# Refining a minibinder against a cytokinin phosphoribohydrolase

The surface this binder covers consists mainly of a helix and a neighboring loop on cytokinin riboside 5'-monophosphate phosphoribohydrolase from Alphaproteobacteria. The helix displays aromatic and acidic side chains, while the loop is rich in basic ones.

Target sequence: MKISNVCVYCGSSNGNEPAYVEAGQEFGRILARSGVGLVYGGGGVGVMGAIARSVMAEGGRVTGIIPDFLSTKEVQLKEVTELIVTDSMHTRKWTMFERSDAFVALPGGVGTLEEVIEMMTWAQLGRHKCPIVFLNLNGFWDPLIALLDHMIKSGFARSNIRSIYSVVDKVGDILPRIEAAI

Starting binder, 63 residues: MEELVRRFERALEEGDEALAMRLFRAILREIKRAAREGVSHEALYERLYDEFKRKFPDYFERL

Structure prediction before any mutation:
Amino acid sequence: MKISNVCVYCGSSNGNEPAYVEAGQEFGRILARSGVGLVYGGGGVGVMGAIARSVMAEGGRVTGIIPDFLSTKEVQLKEVTELIVTDSMHTRKWTMFERSDAFVALPGGVGTLEEVIEMMTWAQLGRHKCPIVFLNLNGFWDPLIALLDHMIKSGFARSNIRSIYSVVDKVGDILPRIEAAI
Amino acid sequence: MEELVRRFERALEEGDEALAMRLFRAILREIKRAAREGVSHEALYERLYDEFKRKFPDYFERL
Repeated sequence: MKISNVCVYCGSSNGNEPAYVEAGQEFGRILARSGVGLVYGGGGVGVMGAIARSVMAEGGRVTGIIPDFLSTKEVQLKEVTELIVTDSMHTRKWTMFERSDAFVALPGGVGTLEEVIEMMTWAQLGRHKCPIVFLNLNGFWDPLIALLDHMIKSGFARSNIRSIYSVVDKVGDILPRIEAAI
Repeated sequence: MEELVRRFERALEEGDEALAMRLFRAILREIKRAAREGVSHEALYERLYDEFKRKFPDYFERL
């Protein structure tokens, strides 16, 4: 099955190594060349801005989704193919979900984590079966994977949570993993 | 969309869990297709999810 859009959660900063921004740029080129649109949070800085600019530089589609109370306080990337301003964080989360066929977490901070965990929770509640993929660039997500395993061992998460997400180490493996899961 | 919803609700009435799940996923795909054209179906989605969960609570406990 062909996918139309991938939602990417990623950092609003560059991180402490160039590899984070470079991975965002590479994935942006891959999305554009594959004809897959980017859905993202609408920001213009950090890995977030880098992936959006990379998609557009290759002629790809970018949908930025930002809540109205942040549209004047944050650097937003106005040049995206489509900019959707929502009236709440709830509507933003729904819109990002409704517009997307799969979800990808690149390295990022607490906001990135909150976003990807929510999609995992929605899958646990049976709301969807969309692929969720972590780019474990240089082991970035190893601590999260270890924490999830700990939750399972401690009796707070069922082992089927492992079927909800996939982990890849290389940017080039993201789309193939999504396509295999659909 | 309307036909998928009717079939989904009939599968619920008939107790056909596997068919209801397949139809629920097909409806979500159509919701996402409509969203790309600017039409949101959040209220419909939430209603169908609640109906599914009420009819098959054991399925949702197994997730």

The binder's second helix lies across target F97, E98, H128 and K129. Its third meets target W94 and R127, and its C-terminal end reaches target R158. Each design below makes one mutation in the running best, initially the starting binder. All structures and binding outcomes here come from computation rather than measurement.

## Design 1: E42R

Binder E42, in the third helix, hydrogen-bonds to target H90 and packs on W94. Given E42R, the variant is expected to surpass the starting binder, and it becomes the running best.

Arginine keeps the W94 contact without the hydrogen bond, and binder F60 gains contact with target L125. Removing a negative charge from the neighborhood of target E98 may explain the gain.

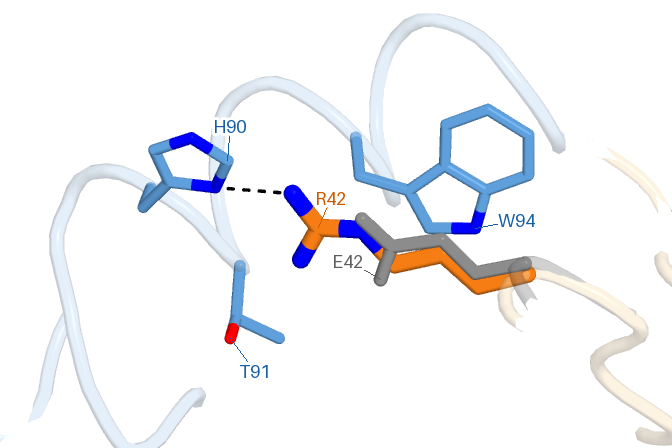
E42R beside target H90, T91 and W94, with the old side chain gray, the new one orange and target residues blue. Only one of the repeated predictions is pictured each time, with dashes for its possible hydrogen bonds; the text counts only contacts that most of the models share.

## Design 2: R25Y

Binder R25, in the second helix, rests against target K129, bringing like charges together. Against the running best, R25Y is predicted to improve binding, and it is carried forward.

Tyrosine packs on target H128 and K129 and hydrogen-bonds to the G126 backbone. It probably both relieves repulsion and fits the loop more closely.

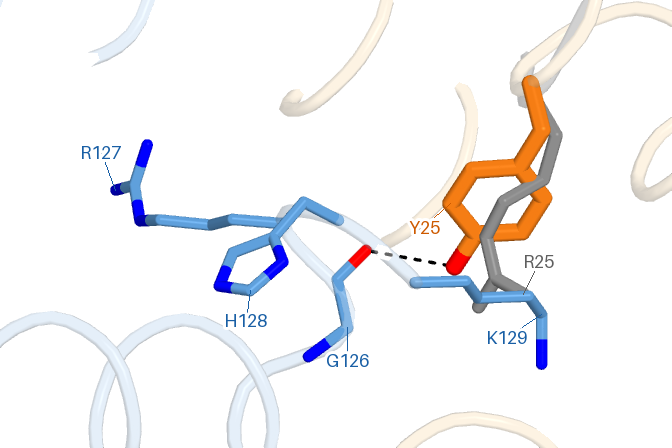
R25Y with target G126, R127, H128 and K129.

## Design 3: R42S

Binder R42 packs on target W94. With R42S, the binder is modelled as comparable to the running best, so arginine stays.

Serine still touches W94, and binder S40 gains a hydrogen bond to that residue. The earlier improvement therefore seems to owe more to losing glutamate than to gaining arginine.

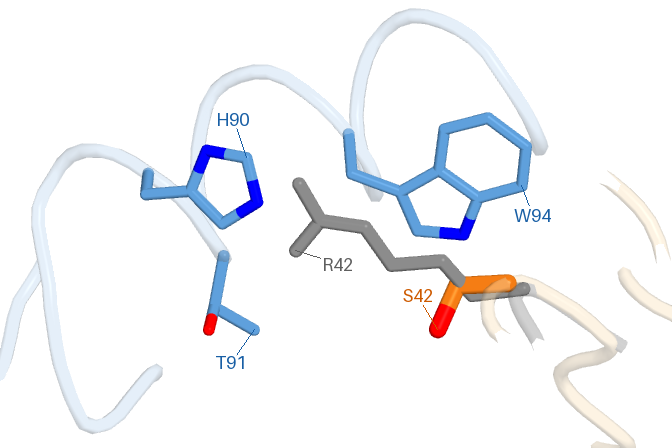
R42S with target H90, T91 and W94.

## Design 4: K32I

Binder K32, in the second helix, packs on target F97 and E98 and hydrogen-bonds to the backbone of F97 and S100. Given K32I, the variant is expected to fall far short of the running best, and it is discarded.

No reliable bound arrangement emerges. Isoleucine's side chain cannot donate hydrogen bonds, so a likely cost is the lost link to the target's backbone carbonyls.

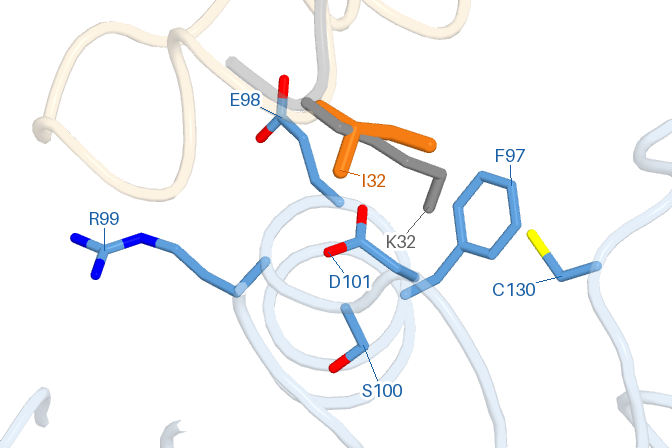
K32I, laid onto the earlier design's pose, with target F97, E98, R99, S100, D101 and C130.

## Design 5: R42P

Binder R42 lies against target W94, near the start of the third helix. R42P is predicted to leave binding essentially unchanged, and it is not adopted.

Proline also packs on W94, and the hydrogen bond from binder S40 to W94 appears again. Helices often accept proline in their first turn, which may explain this tolerance.

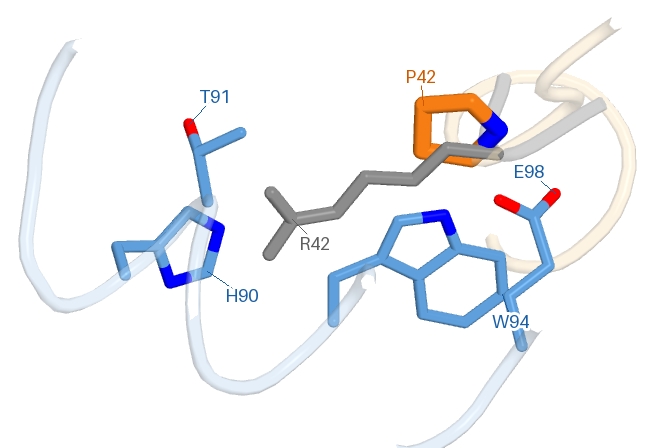
R42P with target H90, T91, W94 and E98.

## Design 6: Y49E

Binder Y49, in the third helix, hydrogen-bonds to the target L125 backbone and packs on R127. With Y49E, the binder is modelled as weaker than the running best, so tyrosine stays.

Glutamate forms a salt bridge with target R127, and binder Y45 gains a hydrogen bond there. However, binder E46 loses its own bridge to R127, and the L125 bond disappears. The mutation seems to relocate an existing charge pair at the expense of a useful tyrosine.

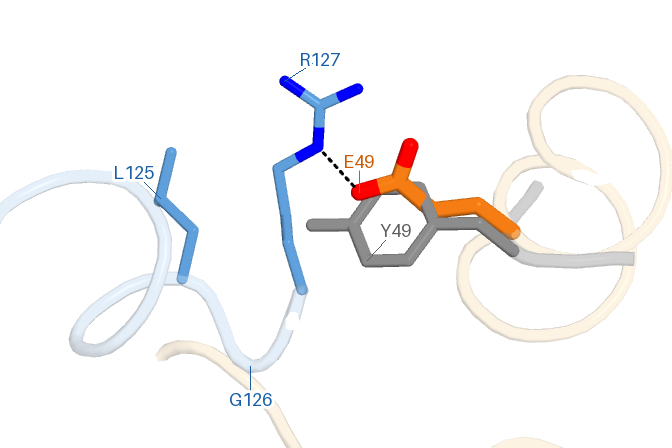
Y49E with target L125, G126 and R127.

## Design 7: L63R

Binder L63, the last residue, makes backbone hydrogen bonds with target R158 and N160. Given L63R, the variant is expected to roughly equal the running best, which stands.

Only the N160 bond remains. Because these contacts use the binder's backbone, side-chain identity probably matters little.

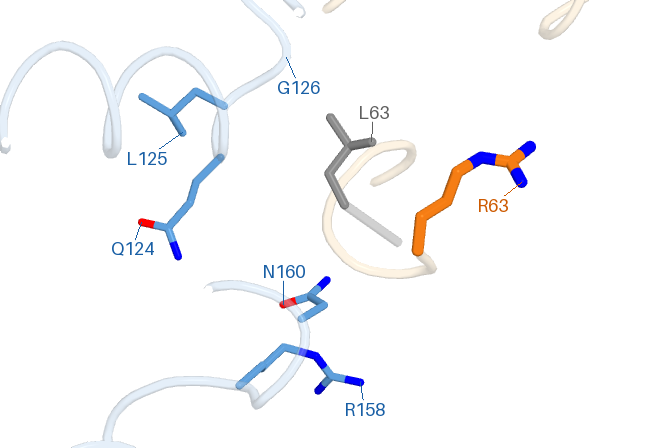
L63R with target Q124, L125, G126, R158 and N160.

## Design 8: K32R

Binder K32 reaches past target E98 to the backbone of F97 and S100. Against the running best, K32R is predicted to give a poorer binder, so lysine is retained.

Arginine preserves the hydrogen bonds and adds packing on S100. Binder M21 and S40 gain contacts with target K129 and W94, respectively, but binder R36 loses its salt bridge with target D101. The contacts do not clearly explain the decline, though the broader guanidinium group may fit less comfortably.

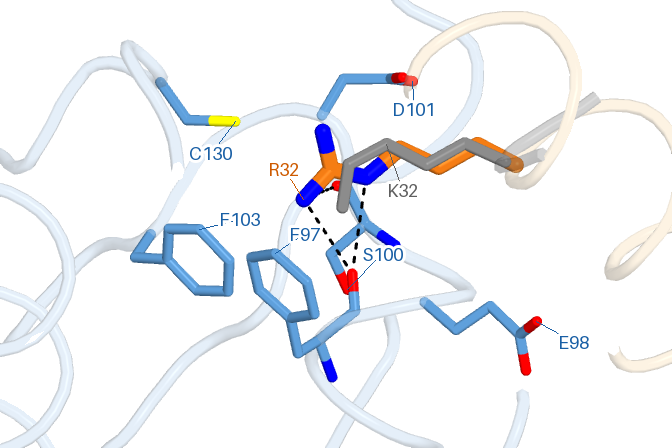
K32R with target F97, E98, S100, D101, F103 and C130.

## Design 9: L28H

Binder L28, in the second helix, packs on target F97 and H128. With L28H, the binder is modelled as much weaker, and the mutation is dropped.

Histidine still touches H128 and hydrogen-bonds to the target R127 backbone, but loses F97. A new polar contact apparently cannot replace hydrophobic packing on that ring.

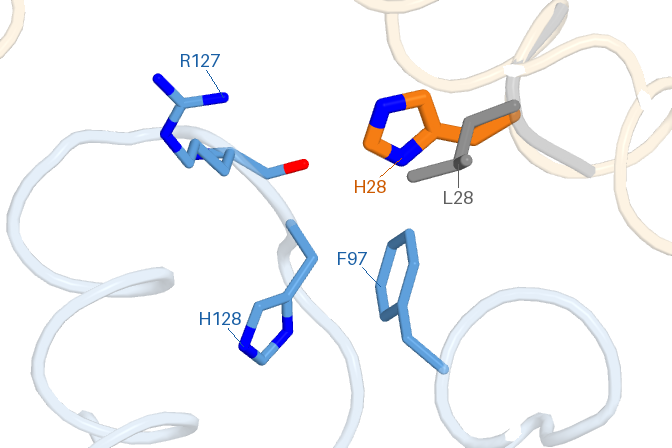
L28H with target F97, R127 and H128.

## Design 10: K32W

Binder K32 lays its slender chain on target F97 and E98 while bonding to the target backbone. Given K32W, the variant is expected to bind far less well than the running best, which is kept.

The prediction settles on no dependable complex. A bulky, rigid indole probably cannot reproduce the reach and bonding of lysine's amine.

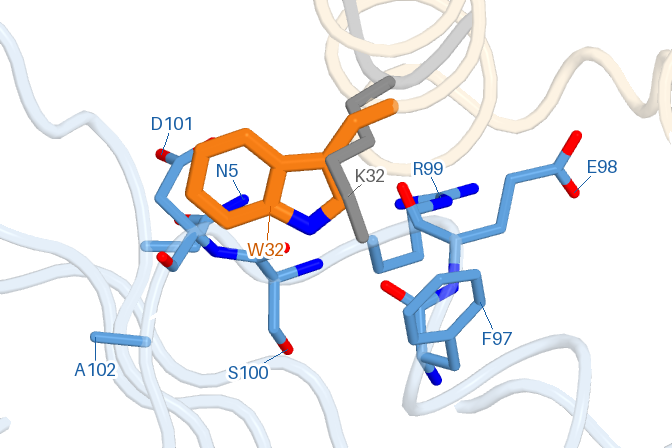
K32W, laid onto the earlier design's pose, with target N5, F97, E98, R99, S100, D101 and A102.

## Design 11: R62Q

Binder R62, in the fourth helix, only grazes target R158 and N160. R62Q is predicted to leave binding about where it was, so arginine remains.

Glutamine's backbone hydrogen-bonds to target R158 and binder S40 bonds to target W94, while binder L63 loses its bond to target N160. These small exchanges may simply cancel.

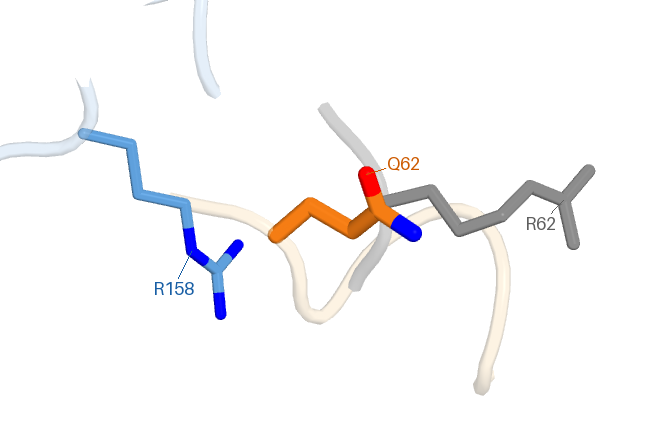
R62Q with target R158, the old binder laid onto the new pose.

## Design 12: M21E

Binder M21, in the second helix, has no persistent contact with the target. With M21E, the binder is modelled as stronger and becomes the running best.

Glutamate forms a salt bridge with target K129. Unlike Y49E, it supplies a charge partner without displacing an existing interaction, which plausibly accounts for the gain.

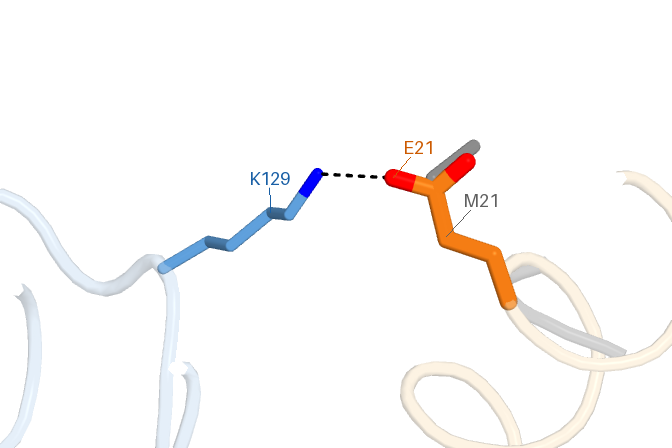
M21E with target K129.

## Design 13: K32L

Binder K32 combines packing on target F97 and E98 with hydrogen bonds to F97 and S100. Given K32L, the variant is expected to trail the running best by a wide margin, and it is set aside.

Leucine touches only E98, and binder I31 loses its contact with that residue. Leucine suits helices well, so the trouble more likely lies in the missing hydrogen bonds and F97 packing.

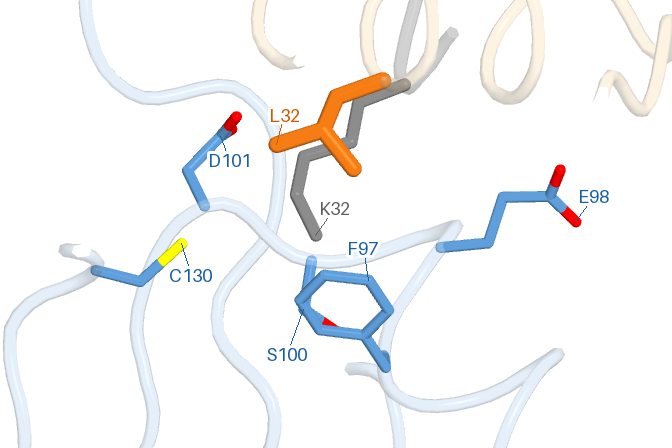
K32L with target F97, E98, S100, D101 and C130.

## Design 14: A35L

Binder A35, in the second helix, packs on target E98, and its backbone hydrogen-bonds to R99. Against the running best, A35L is predicted to give a much poorer binder, so alanine stays.

Leucine packs on E98 and R99, and binder R42 gains a hydrogen bond to target H90. However, the R99 bond is lost, as is the bond from the binder H41 backbone to target E98. The extra bulk probably pries apart a close fit.

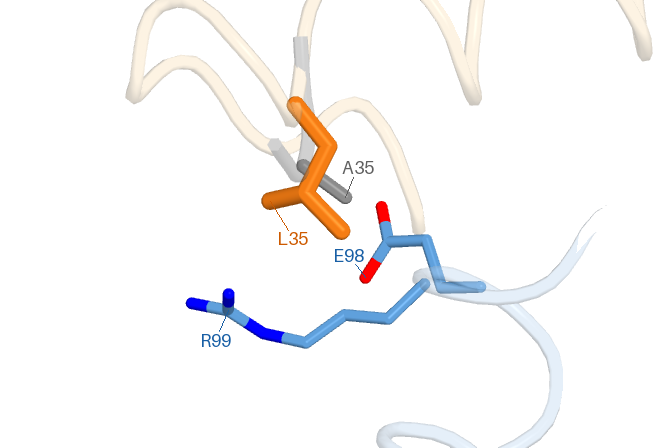
A35L with target E98 and R99.

## Design 15: L28R

Binder L28 sits against the rings of target F97 and H128. With L28R, the binder is modelled as far weaker, and leucine is kept.

Arginine hydrogen-bonds to the backbone of target G126 and R127 and packs on R127 and H128, abandoning F97. Binder Y25 loses its G126 and H128 contacts, and binder K32 no longer packs on target E98. As with histidine, giving up hydrophobic contact with F97 looks costly, here compounded by disturbed neighbors.

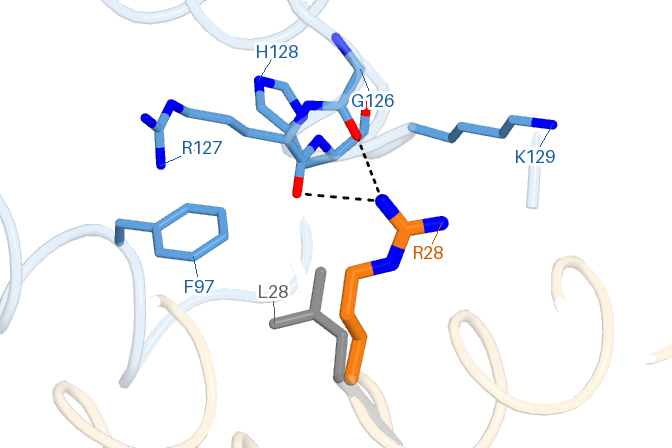
L28R with target F97, G126, R127, H128 and K129.

## Design 16: R29I

Binder R29, in the second helix, just brushes target M1. Given R29I, the variant is expected to match the running best, and it is not carried forward.

Isoleucine makes no lasting target contact, suggesting that this position lies outside the working interface.

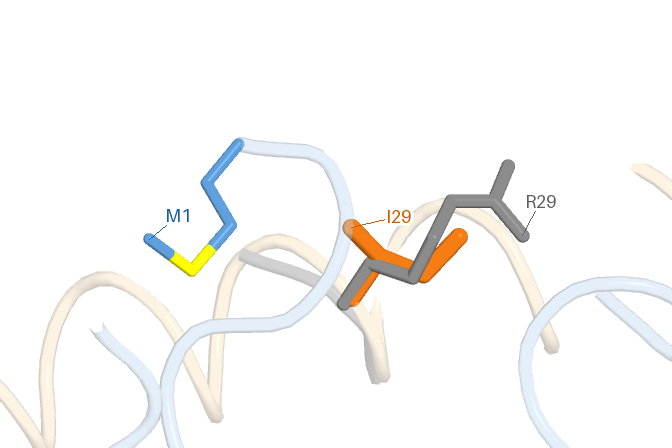
R29I with target M1.

## The final binder

The best design overall is E42R + R25Y + M21E. It is predicted to bind far better than the starting binder, with a confidently modelled interface.

Final sequence: MEELVRRFERALEEGDEALAERLFYAILREIKRAAREGVSHRALYERLYDEFKRKFPDYFERL

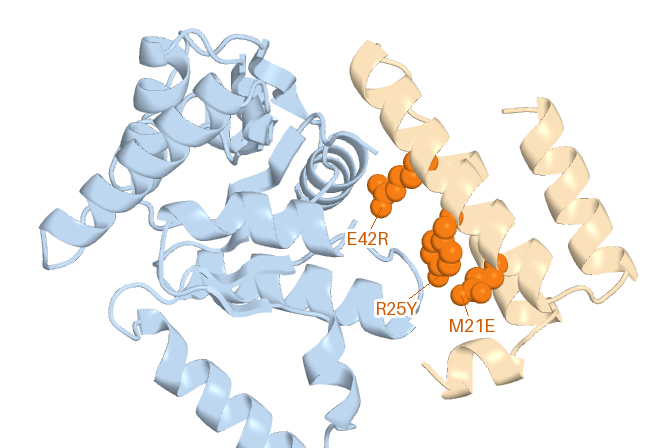
The final complex, with the target pale blue, the binder pale orange and side chains that differ from the start as orange spheres.

## What this target wants

The predictions favor an interface centered on the binder's second helix. Binder L28 supplies hydrophobic packing on target F97 and H128, K32 offers a slender amine to the backbone of target F97 and S100, and A35 is small enough to sit close to target E98.

Along the target's basic loop, they favor binder E21 paired with K129, Y25 bonded to the G126 backbone and Y49 bonded to the L125 backbone. Binder position 42 does similarly well with arginine, serine or proline, and positions 29, 62 and 63 tolerate the substitutions tried.

The predictions argue against polar replacements for binder L28, hydrophobic residues or even arginine in place of K32, and added bulk at A35. They also disfavor arginine at binder position 25 and glutamate at 42 or 49. On this surface, new contacts appear most useful when they leave the close packing and backbone hydrogen bonds of the core intact.